# Shaping a nanobody against RuvC

The target is the bacterial crossover junction endodeoxyribonuclease RuvC.

Target sequence: MRVVGMDLGSYQSGYGIVEKNGHNVFCVTFGEINLPRYKPLQKRLYIFYEKMEEIIKSYNPDEVAIEDLYLSLNVKTAFTLGQIRGVATLLAEKFGLPVFAYSPLEVKKAVVGYGLAQKEQVKAMIKRLLNLKELPTQNAADALAVALCHLNYLRI

Starting nanobody, numbered sequentially along the chain: QVQLQESGGGLVQAGGSLRLSCAASGSIISSNPMGWYRQAPGKEREFVAAIFLKGLTNYADSVKGRFTISRDNAKNTVYLQMNSLKPEDTAVYYCAVYPLGPGGLDYWGQGTQVTVSS

Every structure and outcome here comes from computation, and none from measurement.

## CDR2 and CDR3 around target L129

Do A50W and N58Y weaken the interaction between binder and target?

Result: Yes, the predicted interaction is far weaker. In the binder's CDR2, A50 rests on target L129, and N58 hydrogen-bonds to the backbone of target L129 and L130. The mutant cannot be placed reliably, perhaps because the rings crowd this patch.

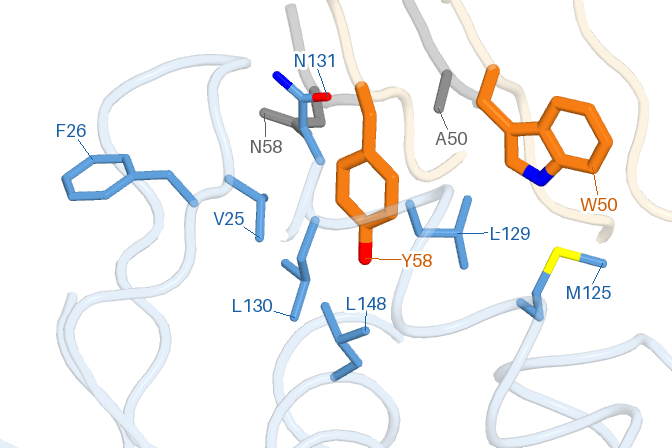
A50W and N58Y near target L129 and L130, with old side chains gray, new ones orange and target residues blue. The close-ups each come from a single predicted structure, whose polar contacts are dashed; the text counts only contacts that most of the models share.

After T57F and Y98V, how well does the nanobody bind?

Result: Probably far less well. Binder T57 pairs its backbone with target H23 and V25, while Y98 in CDR3 lies against target R128 and L129. The model finds no dependable binding arrangement afterward, and neither mutation can be singled out.

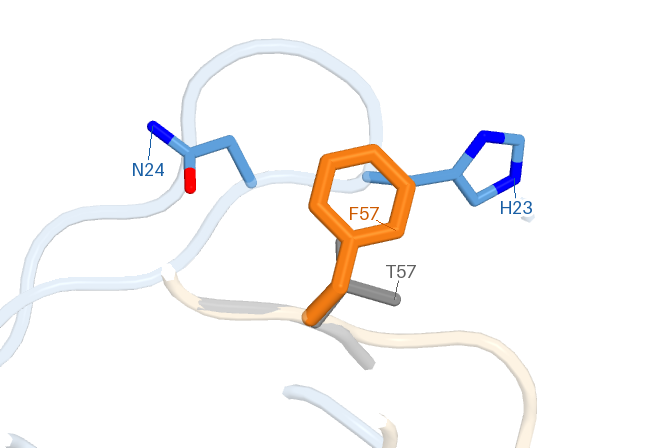
T57F beside target H23 and N24.

Do F52L and P99D help or harm binding?

Result: They are predicted to harm it. Binder F52 covers target L129, L130 and L148, and P99 meets target M125. The new contacts are uncertain, but losing a ring and adding a charge may both suit this hydrophobic surface poorly.

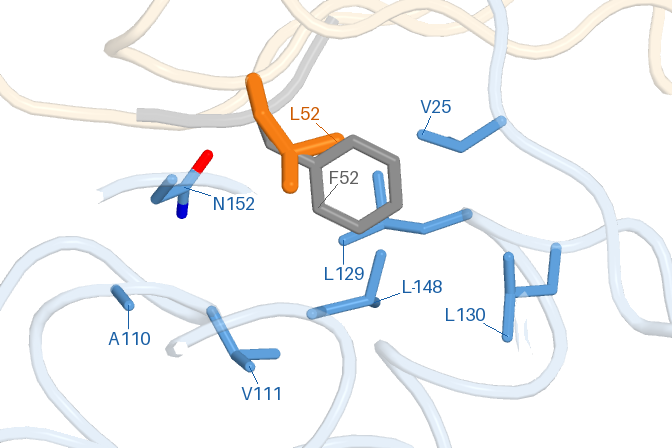
F52L among target L129, L130 and L148.

True or false: the design with P99V and L100V binds less tightly than the starting one?

Result: False; it is predicted to bind more tightly and becomes the working design. Binder position 99 gives up target M125, but V100 settles against target V112, Y114, A117 and Q121, where leucine had no steady contact. Binder P102 also gains target Y114, and binder L53 gains target V112. The pair may let CDR3 sit more snugly.

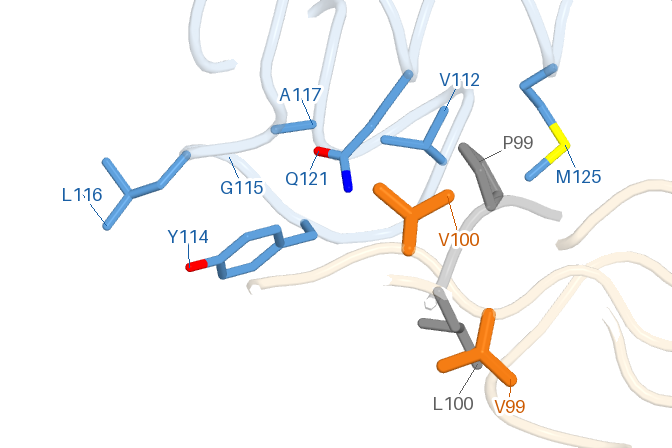
P99V and L100V near target V112, Y114, A117 and Q121.

## From target H23 across to Y114

Do T57D and V100N weaken the interaction?

Result: Yes, the modelled interaction weakens. Binder D57 keeps the backbone pairing and adds a hydrogen bond to target N24, while N100 forms hydrogen bonds to target Y114 and Q121. However, binder L53 and P102 lose their newly gained contacts. The extra bonds may not repay the cost of taking polar groups out of water.

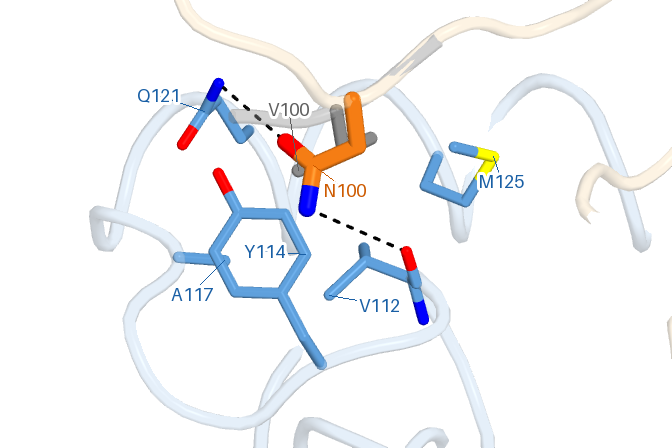
V100N beside target V112, Y114 and Q121.

How well does the nanobody bind after A50V and Y98E?

Result: Probably much less well. Binder A50 only grazes target L129, and Y98 leans on target M125 and R128. Glutamate could in principle pair with that arginine, but no reliable complex emerges. Losing the ring or crowding position 50 could be responsible.

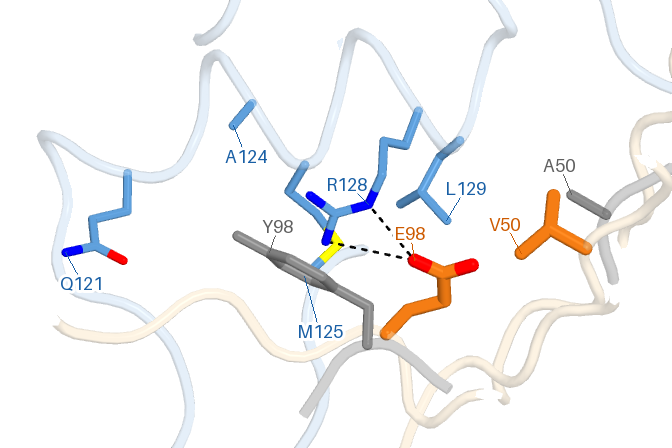
A50V and Y98E near target M125, R128 and L129.

Put plainly, do L56I and T57N help or harm?

Result: They harm predicted binding severely. Binder L56 spans target K20, H23, V25 and L151, whereas isoleucine retains only V25. Binder N57 preserves the backbone pairing, so lost packing is a plausible cause, though the mutations are not separated.

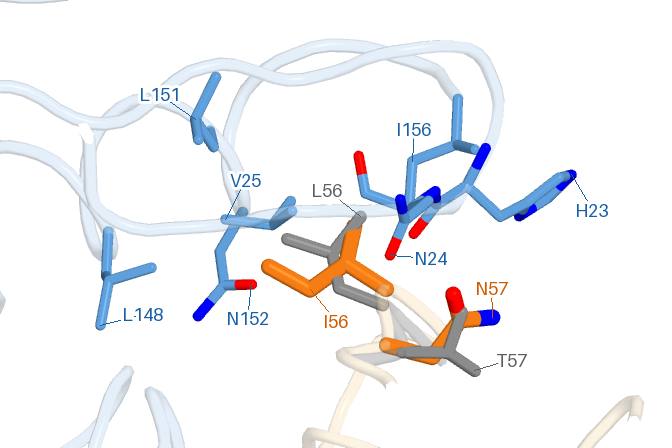
L56I and T57N near target H23, N24, V25 and L151.

True or false: the L53F design binds less tightly than the working design?

Result: True, and by a wide predicted margin. This CDR2 residue trades contact with target V112 for target G113. A rigid ring may be too bulky to sit where leucine does.

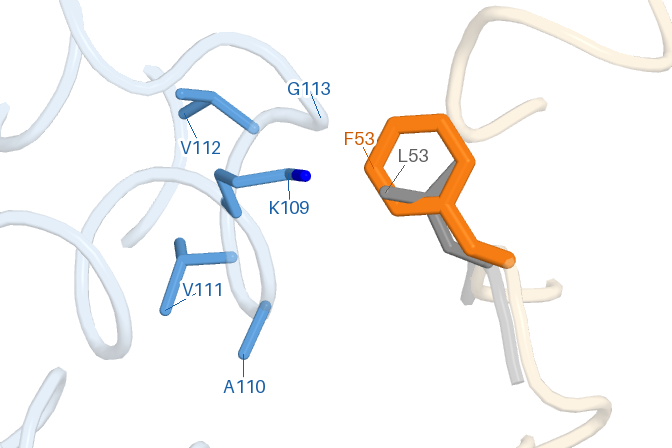
L53F beside target V112 and G113.

Do F52I and G55A loosen the interaction?

Result: Yes, it is predicted to loosen. Binder F52 reaches target V25, L129 and L148, but isoleucine keeps only L129. Binder position 55 skims target H23 either way. Neighboring CDR2 residues gain some contacts and lose others, apparently without making up for the ring.

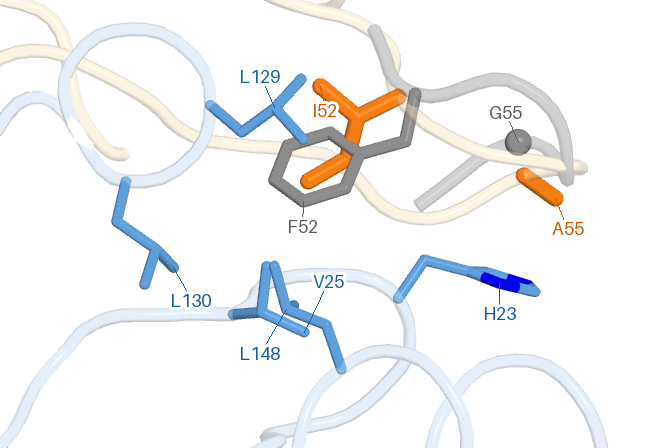
F52I and G55A with target H23, V25, L129 and L148.

## The target helices at R128, V112 and N152

After Y98F, how well does the nanobody bind?

Result: Probably better than before, and the working design takes on F98. The ring still lies against target M125 and R128, now without its hydroxyl. Binder L53 loses its packing on target V112, and binder G101 its hydrogen bond to target Q121, so the contacts do not explain the gain. A less polar ring may simply be easier to bury.

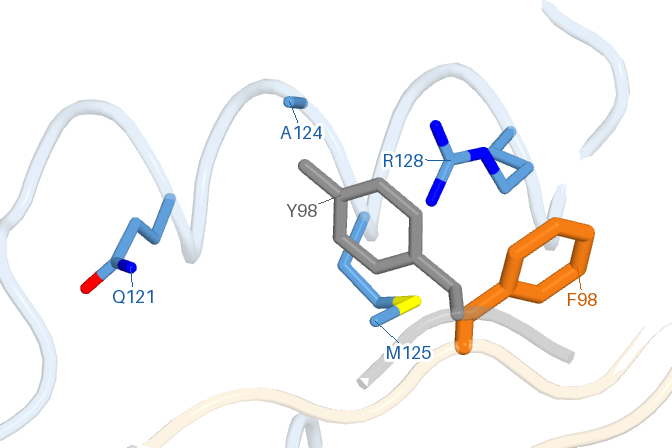
Y98F against target M125 and R128.

Are L53V and K54G a help or a harm?

Result: A predicted help, and both are carried forward. Binder position 53 still just brushes target K109 through G113, while glycine gives up most of lysine's contact with target N152. Binder F52 picks up target L130, suggesting that smaller neighbors let its ring settle better.

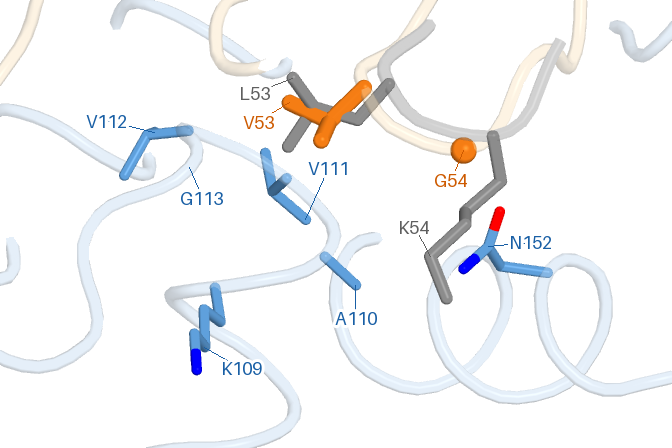
L53V and K54G near target K109 through G113 and N152.

## The CDR3 tip and the CDR2 flank

True or false: N32Y with V100I binds less tightly than the working design?

Result: True, it is expected to bind less tightly. In CDR1, N32 has only a glancing contact with target V112, and tyrosine finds no steady partner. Binder I100 keeps valine's contacts and adds target M125, so the contacts offer no clear explanation.

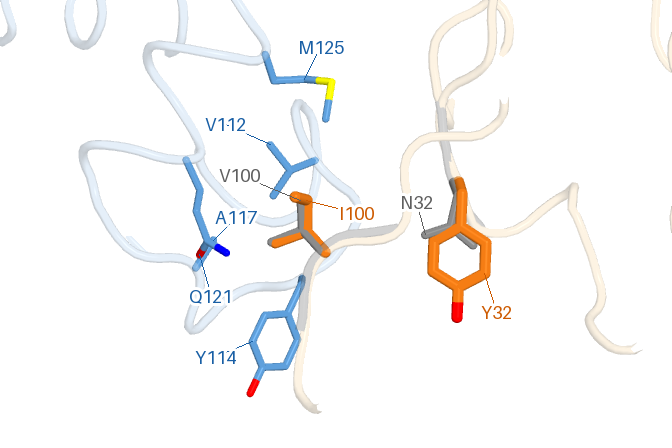
N32Y and V100I near target V112, Y114 and M125.

Do L56F and P102L weaken the interaction?

Result: Yes, the prediction is much weaker binding. Binder F56 touches the same target residues as leucine, but nearby F52 loses target V25. In CDR3, L102 lets go of target Y114. The larger ring may disturb CDR2, and removing proline may relax a useful loop shape.

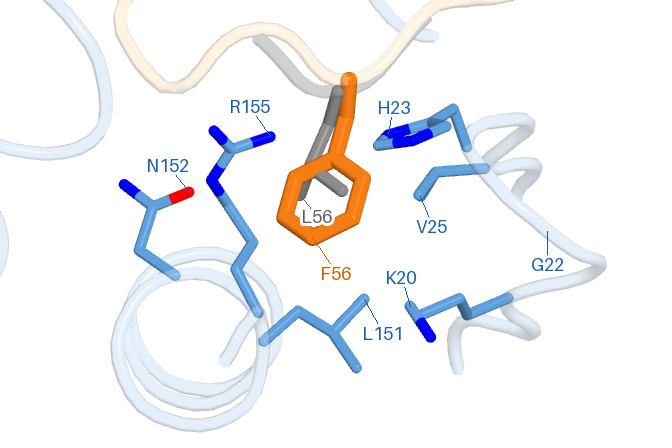
L56F among target K20, H23, V25, L151 and N152.

With T57L and V100K, how well does the nanobody bind?

Result: Probably far less well. Binder L57 keeps the backbone pairing but lacks threonine's side-chain hydrogen bond to the backbone of target H23. Binder K100 leaves target V112 and A117 and brings its positive charge near target R128, where repulsion is likely.

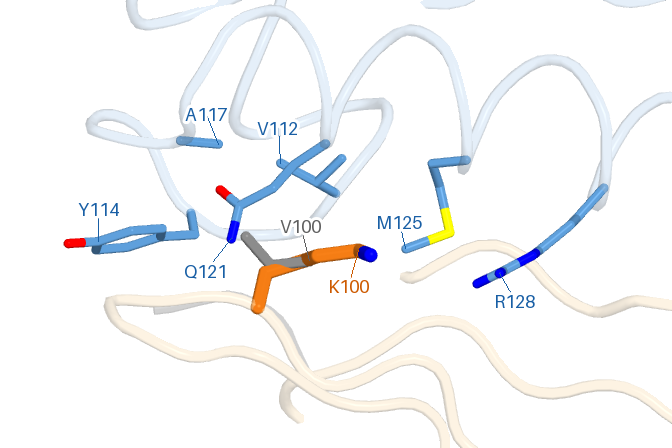
V100K near target Y114, Q121, M125 and R128.

Does F52V help or harm binding?

Result: It harms predicted binding. The binder's phenylalanine bridges target V25, L129, L130 and L148, while valine makes only faint contacts. This lone mutation suggests that the patch needs the ring's reach, consistent with the earlier leucine and isoleucine designs.

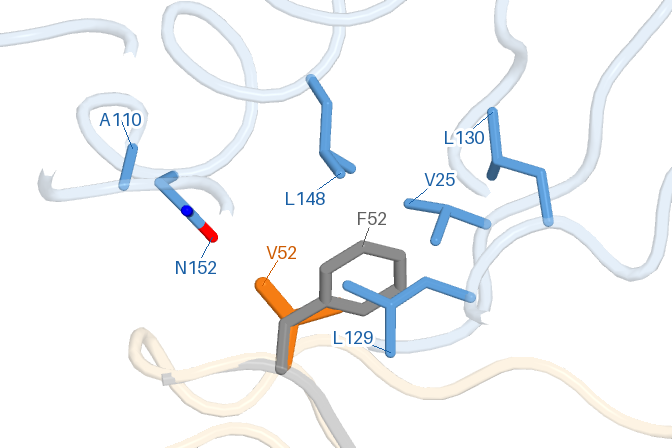
F52V among target V25, L129, L130 and L148.

True or false: V100R binds less tightly than the working design?

Result: True; computed binding drops sharply. Arginine touches target V112 and M125 but abandons Y114, A117 and Q121, and binder P102 also loses target Y114. A long, charged side chain seems ill suited to the space valine fills.

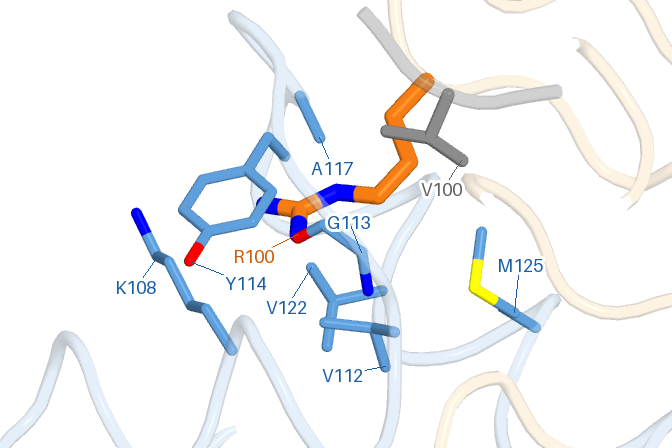
V100R near target V112, Y114, A117 and M125.

Do V53L and V100L, both returns to starting residues, weaken the interaction?

Result: Yes, greatly, according to the prediction. Binder position 53 remains in marginal contact. Binder L100 and P102 both lose target Y114, while binder P33 loses target V112 and binder F52 loses target V25. Slightly longer side chains may shift how the whole nanobody sits.

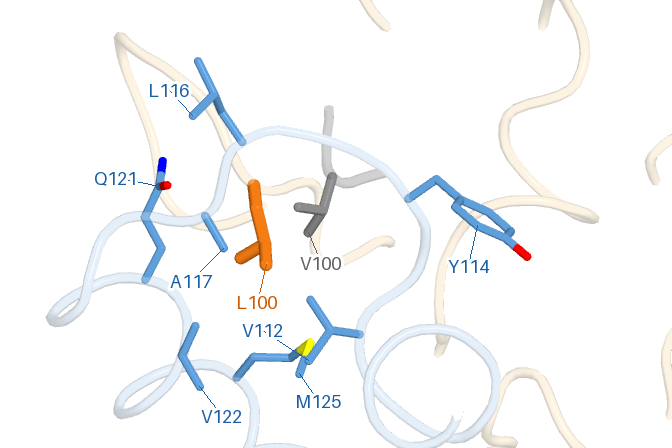
V100L beside target V112, Y114, A117 and Q121.

In plain terms, does P102M help or harm?

Result: It is predicted to harm binding. The binder's proline rests against target Y114, which methionine scarcely reaches. As with leucine here, the loop probably misses proline's compact ring or its rigidity.

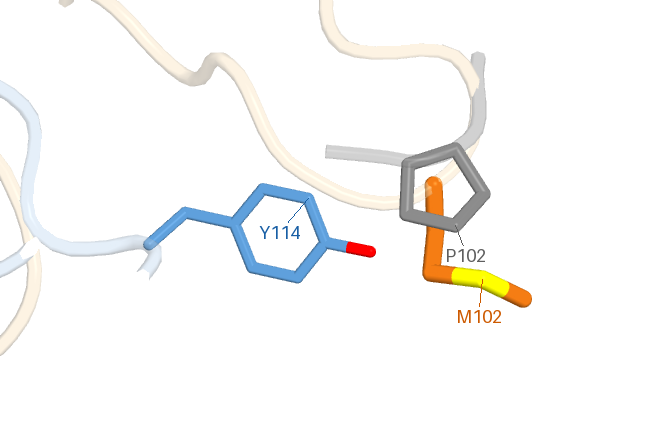
P102M beside target Y114.

## The whole interface

The best design carries L53V, K54G, Y98F, P99V and L100V. It is predicted to bind far better than the starting nanobody, with a confidently modelled interface.

Final sequence: QVQLQESGGGLVQAGGSLRLSCAASGSIISSNPMGWYRQAPGKEREFVAAIFVGGLTNYADSVKGRFTISRDNAKNTVYLQMNSLKPEDTAVYYCAVFVVGPGGLDYWGQGTQVTVSS

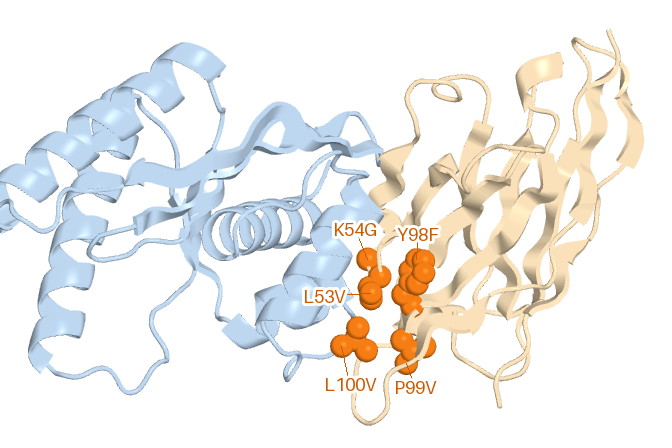
The final complex, with RuvC pale blue, the nanobody pale orange and side chains that differ from the start as orange spheres.

The predictions favor aromatic rings around target L129. Binder F52 covers target V25, L129, L130 and L148, and every design with a smaller residue there fares worse. At binder position 98, phenylalanine is preferred to tyrosine against target M125 and R128. Binder P33 and a small A50 add packing on target L129, binder N58 hydrogen-bonds to the nearby target backbone, and binder D106 forms a salt bridge with target R128, though none of these is tested alone.

Beside target H23 and V25, the favored designs keep binder L56 for packing and T57 for hydrogen bonding, a lesson drawn only from paired mutations. They also favor small residues at binder positions 53 and 54 together. Beside target Y114, they favor a compact, hydrophobic V100 and a rigid P102 on the binder.

The changes to avoid, by these predictions, are shrinking binder position 52, putting a bulky ring at 53, adding length or charge at 100, and replacing the proline at 102.